Side-chain replacements in a nanobody designed against phosphoribosyl-AMP cyclohydrolase

The starting design was a 119-residue nanobody (VHH), modelled with all three of its CDR loops against a patch of helix, strand and loop on a bacterial phosphoribosyl-AMP cyclohydrolase. All structures and binding effects described here were computed, not measured.

Target sequence: MREIRFDEHGLIPAIVQDARTGQVLTLAYMNRESLQKTLELGETVFWSRSRQQFWHKGETSGNTQRVVKIMLDCDGDALLVQVIPAGPACHTGAVSCFFEELEGE

Starting nanobody sequence: QLQLVETGGGLVKPGGSLRLSCVVSGFNLLFLSLAWVRQAPGKELEWVSSIIPMGDTTYYEDSVKGRFTISTDNAKNTLYLQMSSLKPEDTAVYYCARGIGRMRGYDYWGQGTQVTVSS

Predicted structure:
């Protein structure tokens, strides 16, 4: 069995990256079951820590993320999920959830 | 890029057994959805069996349940189909393929391996 290291709450962070551009779109969390659902559906399914439930990204909005490749980091405690997004990754409408600089003026 | 290579086909008598192998290159098999799909002469593609290796979740077409077993060896990045109690109607080219989502089909295919069940 390959070693996926879920944390003490059964979670692993998942960095979501646009497979075509390389842009980092968001960071979200998966548990073992949401990762299995992701593979079954071929689209990202996260675990919402705040709602304590599965979150099929784009199920309602249509802004789904079709999975191309999933990679495990060298320590086995984080995922890189490369996707083809159908639309903006952020609920704000932005392509990426990473749009504000730290320590800017 | 993903490459899938099938081996292990051949001629076998009814009631016999074969094990097909599919070596996966370029992707970690653990994070794939994989299937065996077959095509008998003059017929359409027929789904046989699927596996999600991460959860060791397996699915089978009704006519092969109890006779075929899908599995993986994650260390060798290899998918298997163990076929037992083979029947002439199992004669086909067998492909391994990467699934792109439930009911969405397959985007990567192997070249196929011939299985012939004949007296």
């Amino acid at each position: 069995m390959r070693e996926i290291r879920f944390d003490e709450h059964g979670l692993i962070p998942a960095i979501v990256q646009d497979a075509r551009t390389g842009q980092v779109l968001t960071l979200a969390y998966m548990n073992r079951e949401s990762l299995q659902k992701t593979l079954e559906l071929g689209e990202t399914v996260f675990w919402s820590r705040s709602r304590q439930q599965f979150w099929h990204k784009g199920e309602t909005s249509g802004n789904t993320q079709r999975v191309v490749k999933i990679m495990l980091d060298c320590d086995g405690d984080a995922l890189l999920v490369q996707v083809i997004p159908a639309g903006p990754a952020c609920h704000t409408g932005a392509v990426s959830c990473f749009f504000e600089e730290l320590e800017g003026e | 890029q993903l490459q899938l290579v099938e081996t292990g086909g051949g001629l076998v008598k009814p009631g016999g057994s074969l094990r097909l192998s599919c070596v996966v290159s370029g992707f970690n098999l653990l994070f794939l959805s994989l299937a065996w799909v077959r095509q008998a002469p003059g017929k359409e593609l027929e789904w046989v069996s699927s596996i999600i290796p991460m959860g060791d979740t397996t699915y089978y077409e009704d006519s092969v349940k109890g006779r075929f077993t899908i599995s993986t060896d994650n260390a060798k990045n290899t998918l298997y189909l163990q076929m037992s109690s083979l029947k002439p109607e199992d004669t086909a080219v067998y492909y391994c393929a990467r699934g792109i989502g439930r009911m969405r089909g397959y985007d990567y295919w192997g070249q196929g391996t011939q299985v012939t069940v004949s007296s």

Residues are numbered sequentially along each chain, without an antibody numbering scheme. In CDR1, L30 and F31 lay against target I4, with F31 also reaching I70 and L72, while G26 and F27 met target K69. In CDR2, I52 rested on target L39 and E40, M54 contacted target I4, R32, L35 and L39, and Y59 hydrogen-bonded to target E40. In CDR3, R98 bonded to the backbone of target V68, and R102 and R104 formed salt bridges with target E40 and E43, respectively. Each design was made from and compared with the best one so far, called the template.

The first design changed L to Y at position 32 in CDR1, where the leucine only grazed target L39. Predicted affinity fell. The variant could not be placed reliably on the target, so no contacts were available to explain the loss.

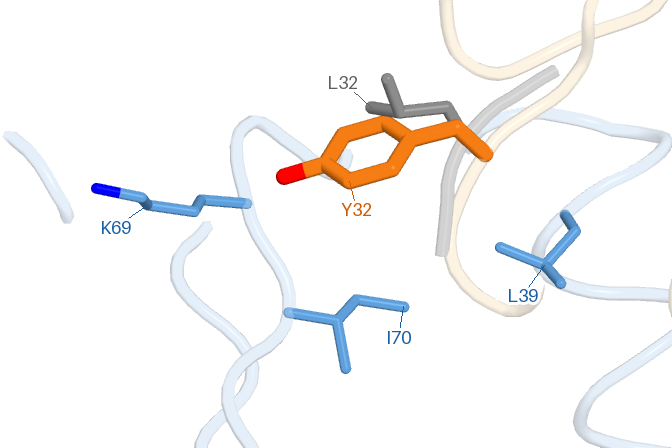
L to Y at position 32 is shown with the old side chain in gray, the new one in orange and target L39, K69 and I70 in blue. Throughout, dashed lines are the polar contacts of just the one model drawn; the text counts only contacts that most of the models share.

The second design combined F to W at position 31 with G to H at position 55. F31 had rested on target I4, I70 and L72, and G55 had lightly brushed target Q36. The pair was predicted to be harmful, and no dependable pose emerged. Both replacements added bulk, so crowding at either site was a possible cause.

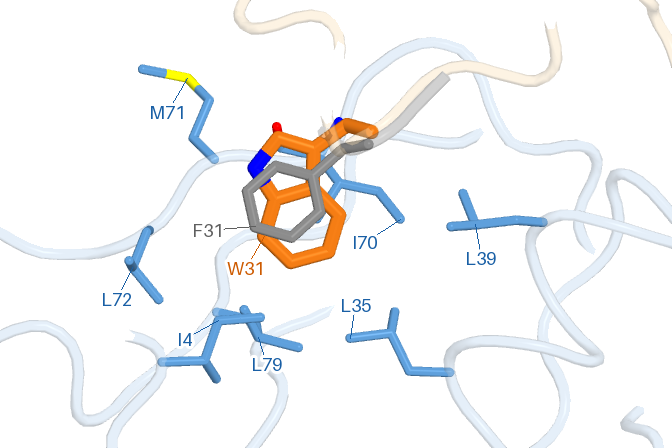
F to W at position 31 is overlaid on the template's pose, near target I4, I70 and L72.

In CDR3, G to L at position 101 was paired with R to S at position 102. The glycine had skimmed target E40, L41 and G42, while the arginine had held E40 through a salt bridge and a hydrogen bond between backbones. Predicted affinity decreased. No convincing pose was obtained, but a lost charge pair or a lack of room for leucine could have been responsible.

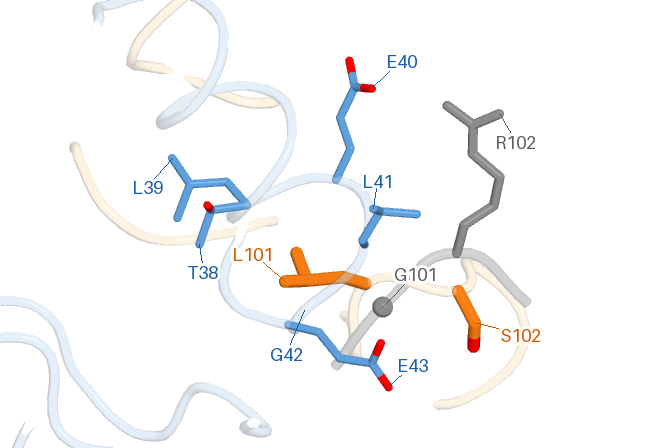
G to L at position 101 and R to S at position 102 are overlaid on the template's pose, beside target E40, L41 and G42.

The fourth design carried F to L at position 31 and L to Y at position 32. F31 had covered target I4, I70 and L72, whereas L32 had hardly reached target L39. Predicted affinity rose, and this design became the template. L31 settled against target I4, I70 and M71, and Y32 lay along target K69 and bonded to the backbone of I70. Elsewhere, binder N28 gained a bond to the backbone of target R2, and binder L30 and I100 reached target M1 and V67, respectively. Binder G26 and F27 released target K69, and binder M54 left target I4. Since the tyrosine alone had been unfavorable, the smaller residue at position 31 probably allowed the loop to seat differently.

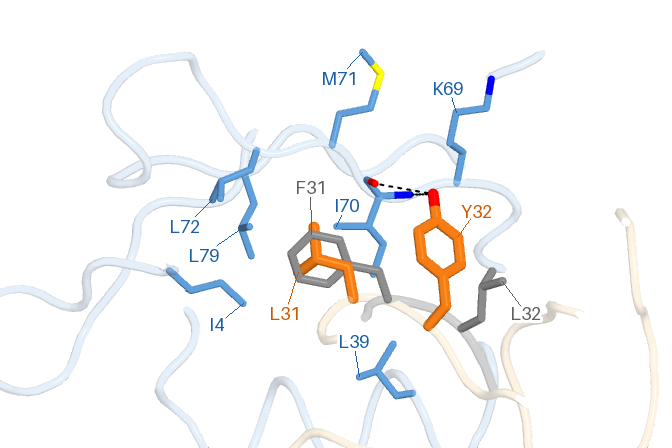
F to L at position 31 and L to Y at position 32 are shown with target I4, K69, I70, M71 and L72.

Next came L to I at position 30 with Y to S at position 32. L30 had touched target M1 and I4, and Y32 had engaged target K69 and the I70 backbone. Predicted affinity fell. I30 kept only I4, S32 scarcely met target L39, and binder I100 lost target K69. These losses apparently outweighed gains elsewhere, including a salt bridge from binder R104 to target E43.

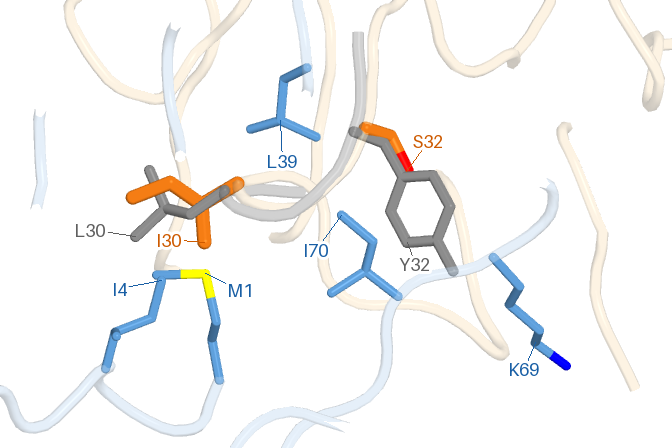
L to I at position 30 and Y to S at position 32 are shown with target M1, I4, L39, K69 and I70.

The sixth design changed M to L at position 54 and I to F at position 100. In the template, M54 lay on the target helix at R32, L35 and Q36, and I100 contacted target G42 and the strand residues V67, V68 and K69. The pair was predicted to be helpful and was carried forward. L54 kept the helix contacts and added L39, while F100 spanned target L39 and the strand from V67 to I70. Binder Y32 lost its hold on K69 and I70, and binder L31 left target M71. Fuller burial of the nonpolar surface around L39 was the likely benefit, although neither replacement could be credited separately.

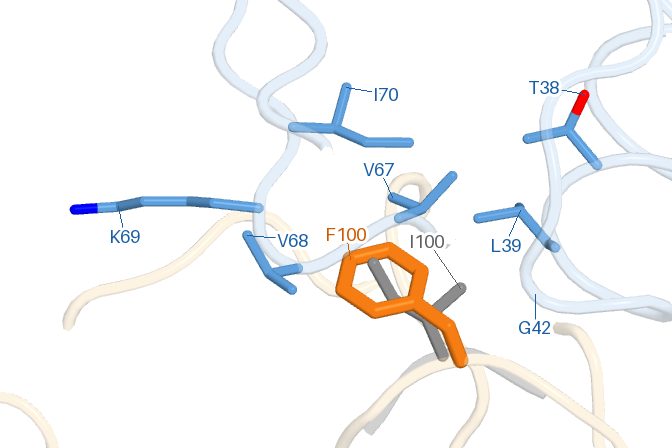
I to F at position 100 is shown with target L39 and V67 to I70.

The seventh design changed S to L at position 33, a CDR1 site in marginal contact with target L39. Predicted affinity increased, and L33 joined the template. The leucine also made little contact with L39, so direct packing did not explain the gain. The effect may have been indirect, since binder R104 now formed a salt bridge with target E43 and lay against target R66, despite the like charges of the arginines.

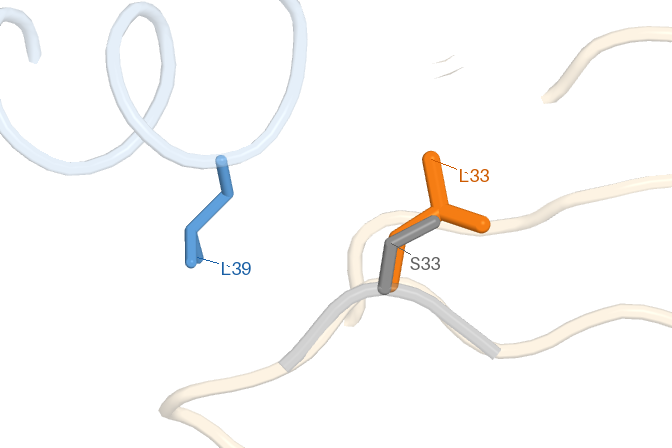
S to L at position 33 is shown beside target L39.

The same site, still at the fringe of target L39, then received L to F at position 33. Predicted affinity fell sharply. The ring did no more than graze L39, while binder L30 lost target M1 and binder L54 gained a backbone hydrogen bond to target Q36. These shifts hardly accounted for so large a drop, and the ring may have fitted poorly among the binder's own loops.

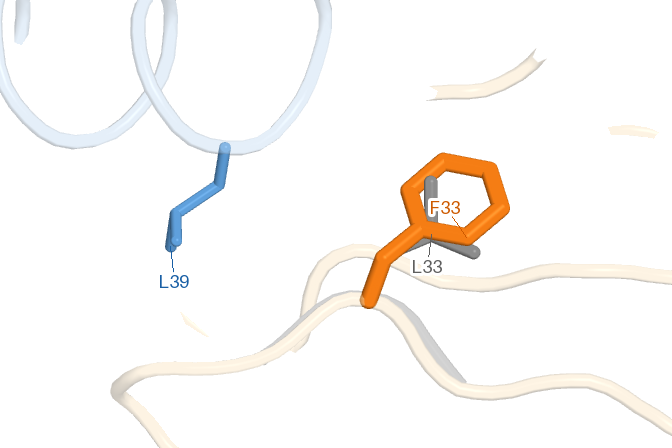
L to F at position 33 is shown beside target L39.

The ninth design joined L to N at position 54 with G to Y at position 101. L54 had covered target L35, Q36 and L39, and the backbone of G101 had bonded to that of L39. The combination was predicted to be very harmful and gave no reliable pose. A polar amide on a largely nonpolar surface and a large ring in place of glycine were both plausible causes.

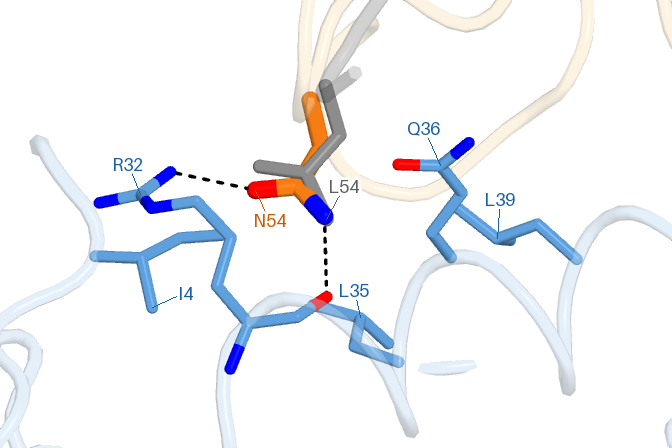
L to N at position 54 is shown with target R32, L35, Q36 and L39.

Another design changed L to D at position 31 and R to L at position 104. L31 had sat among target I4, I70 and L72, while R104 had engaged target E43, R66 and the backbone of L41. Predicted affinity decreased. The nanobody adopted a different pose, with D31 making backbone hydrogen bonds to target R32 and Q36 and L104 resting on target L39. The cost of burying a carboxylate, the loss of the salt bridge, or both may have disfavored the earlier arrangement.

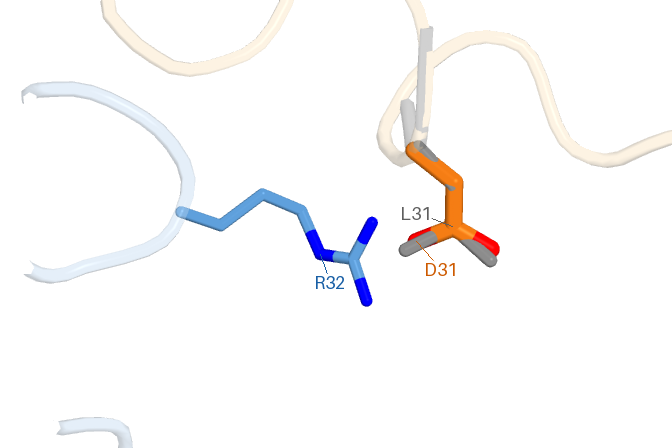
L to D at position 31 is shown near target R32, with the template overlaid on the new pose.

The eleventh design carried L to R at position 29 and G to R at position 101. L29 had touched target M1, and G101 had made its backbone bond to target L39. A large fall in predicted affinity followed. The arginines preserved those contacts, but R101 came close to target R66, and binder R104 lost its contacts with E43 and R66. Added bulk at position 101, here compounded by charge repulsion, may have disturbed CDR3, though a contribution from R29 could not be excluded.

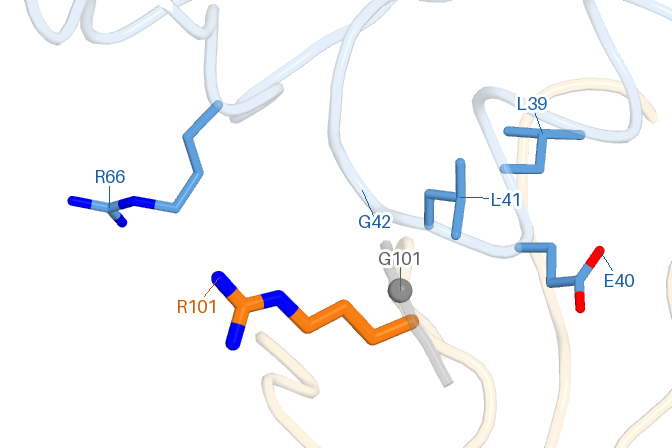
G to R at position 101 is shown with target L39 to G42 and R66.

L to I at position 31 was then combined with L to Q at position 54. The first leucine had contacted target I4, I70 and L72, and the second target L35, Q36 and L39. Predicted affinity decreased steeply. I31 exchanged L72 for M71, Q54 lay on target R32 and L35 but no longer on L39, and binder T57 gained a hydrogen bond to target Q36. Poorer nonpolar coverage of the helix was a likely cost, and the different branching of isoleucine may have added to it.

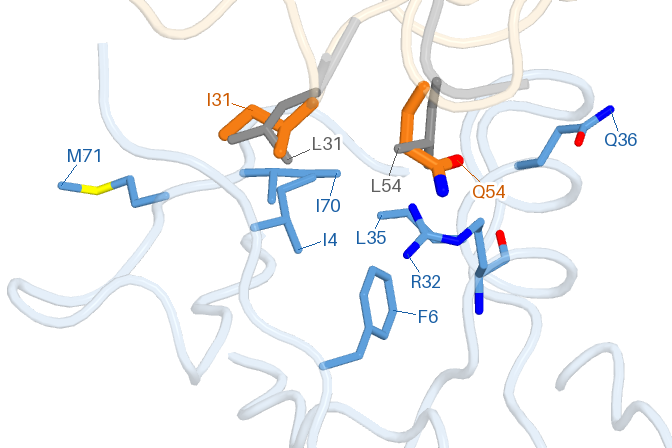
L to I at position 31 and L to Q at position 54 are shown with target I4, R32, L35, Q36, I70 and M71.

The same leucines, facing the target's I4, I70 and L72 cluster and its helix, were next changed by L to M at position 31 and L to E at position 54. This pair was also predicted to be strongly harmful. M31 retained the leucine's partners, whereas E54 gave up target L35, Q36 and L39 and formed a salt bridge with target R32. The contacts pointed toward position 54, suggesting that a charge pair was a poor substitute for hydrophobic packing there.

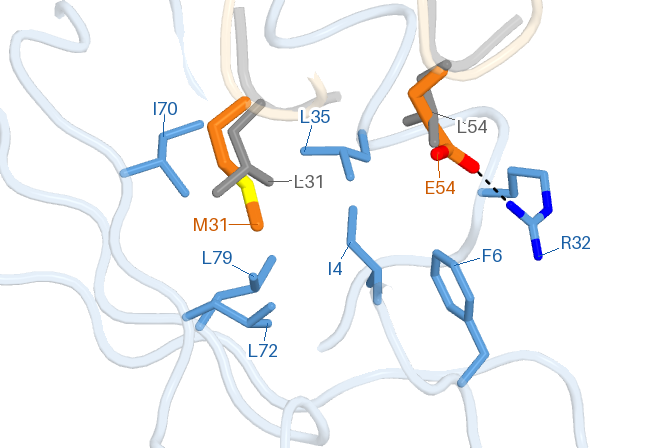
L to M at position 31 and L to E at position 54 are shown with target I4, R32, L35, I70 and L72.

The fourteenth design changed Y to M at position 59 in CDR2, where the tyrosine had both leaned on target E40 and hydrogen-bonded to it. Predicted affinity fell. Methionine made only glancing contact with E40, probably because it offered neither a hydroxyl to donate the bond nor a flat ring to support the glutamate.

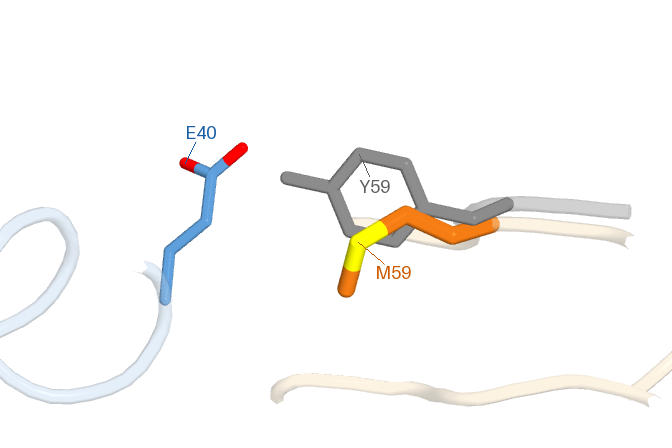
Y to M at position 59 is shown beside target E40.

The next replacement was L to K at position 54, where the leucine had lain across target L35, Q36 and L39. Predicted affinity fell markedly, and the complex could not be modelled with confidence. This single change showed that position 54 was sensitive in its own right. Together with the designs containing N, Q and E there, it suggested that this face of the helix needed a nonpolar partner.

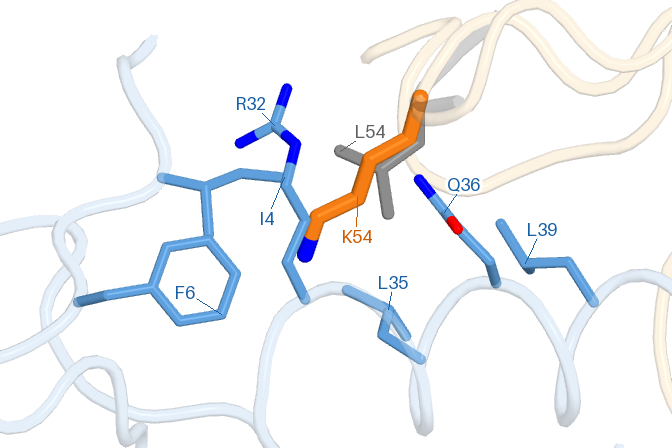
L to K at position 54 is overlaid on the template's pose, near target R32, L35, Q36 and L39.

The sixteenth design carried only G to Y at position 101, replacing the glycine whose backbone had bonded to target L39. The change was predicted to be very harmful. Y101 rested on target L41 without making that bond. Also lost were the backbone bond from binder R102 to target E40, the salt bridge from binder R104 to target E43, and the contact of binder L30 with target M1. Glycine, being small and flexible, probably let CDR3 approach closely enough to pair with the target backbone, consistent with the designs containing L or R here.

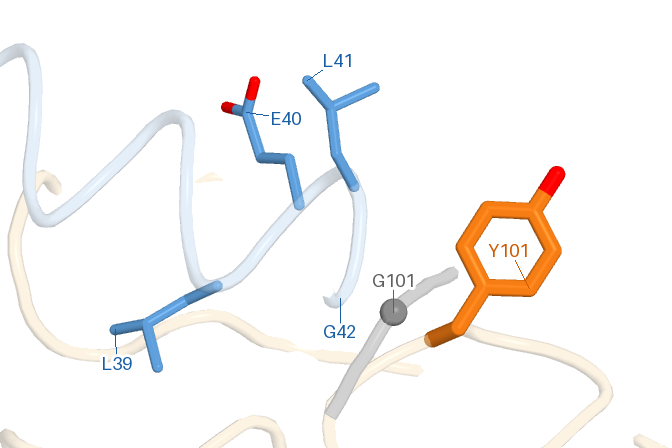
G to Y at position 101 is shown with target L39, E40, L41 and G42.

Y to L at position 32 was next paired with Y to D at position 59. In this template Y32 only skirted target L39, K69 and I70, while Y59 held target E40. Predicted affinity decreased. L32 brushed L39, and D59 made no persistent contact, although binder R102 gained a salt bridge to E40. Losing the tyrosine at position 59 could have explained the result, as with methionine, but the share due to position 32 was unresolved.

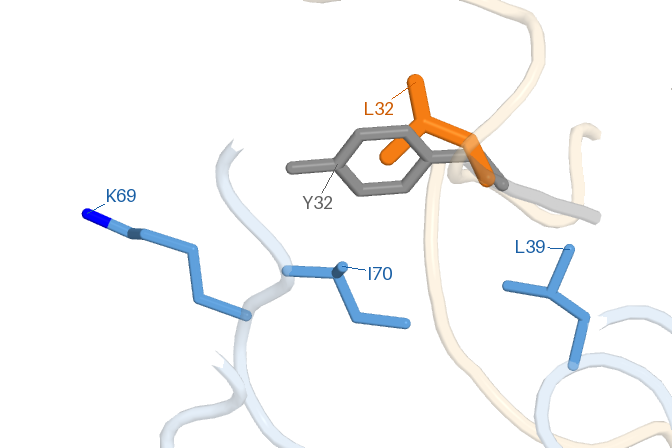
Y to L at position 32 is shown with target L39, K69 and I70.

The eighteenth design changed N to T at position 28 and L to S at position 30. Both original residues had contacted target M1, and N28 had also bonded to the backbone of target R2. Predicted affinity fell. T28 was left in faint contact with R2, and S30 with target I4 and L39. The replacements appeared to loosen the hold of CDR1 on the start of the target chain.

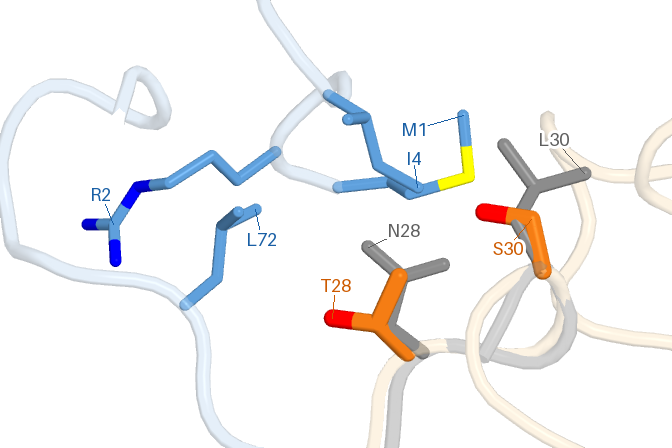
N to T at position 28 and L to S at position 30 are shown with target M1, R2, I4 and L72.

The nineteenth design combined N to L at position 28 with I to N at position 52. N28 had engaged target M1 and the R2 backbone, and I52 had rested on target L39 and E40. Predicted affinity decreased greatly, and no trustworthy pose was found. Leucine could not supply a side-chain hydrogen bond, and asparagine put a polar group where a nonpolar one had met L39, so either could have contributed.

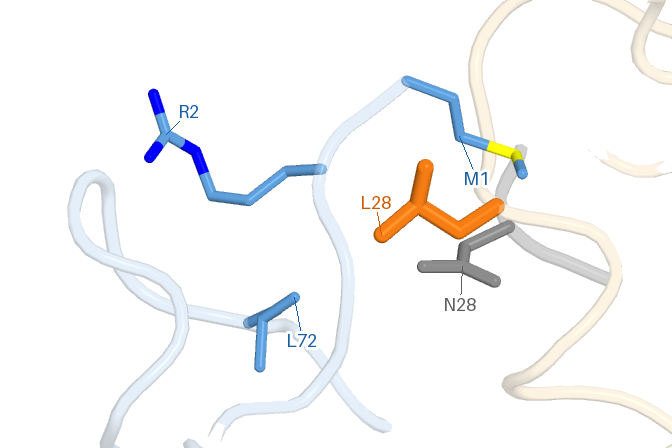
N to L at position 28 is shown with target M1, R2 and L72.

The best design overall was the seventh, which carried F to L at position 31, L to Y at position 32, S to L at position 33, M to L at position 54 and I to F at position 100. Its predicted affinity was far above that of the starting design, and its interface was modelled with moderate confidence.

Final nanobody sequence: QLQLVETGGGLVKPGGSLRLSCVVSGFNLLLYLLAWVRQAPGKELEWVSSIIPLGDTTYYEDSVKGRFTISTDNAKNTLYLQMSSLKPEDTAVYYCARGFGRMRGYDYWGQGTQVTVSS

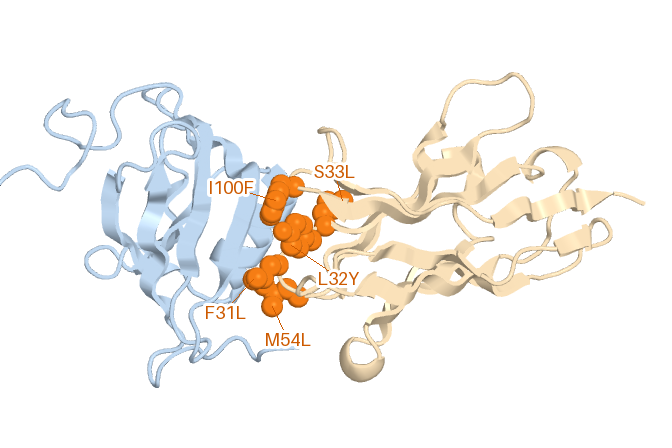
The whole final complex is shown with the target in pale blue, the binder in pale orange and the side chains that differ from the start as orange spheres.

Taken together, the predictions favored a binder that covered the target's nonpolar surface with hydrophobic side chains of matching size. Binder L31 served this role at target I4, I70 and L72, binder I52 and L54 on the helix around target L39, and binder F100 between L39 and the strand from V67 to I70. Leucine was preferred to serine or phenylalanine at position 33 despite making little contact, and tyrosine at position 32 was favored only in company with L31.

Around that core, the predictions favored glycine at position 101 for backbone pairing, tyrosine at position 59 for target E40 and, on the weaker evidence of paired replacements, arginine at position 104 for target E43 and binder N28 and L30 for target M1 and R2. The clearest things to avoid were polar or charged residues at position 54, bulky side chains at position 101 and phenylalanine at position 33. Designs with an aromatic or acidic residue at position 31, or a polar one at position 52, also fared poorly, though mostly alongside other changes.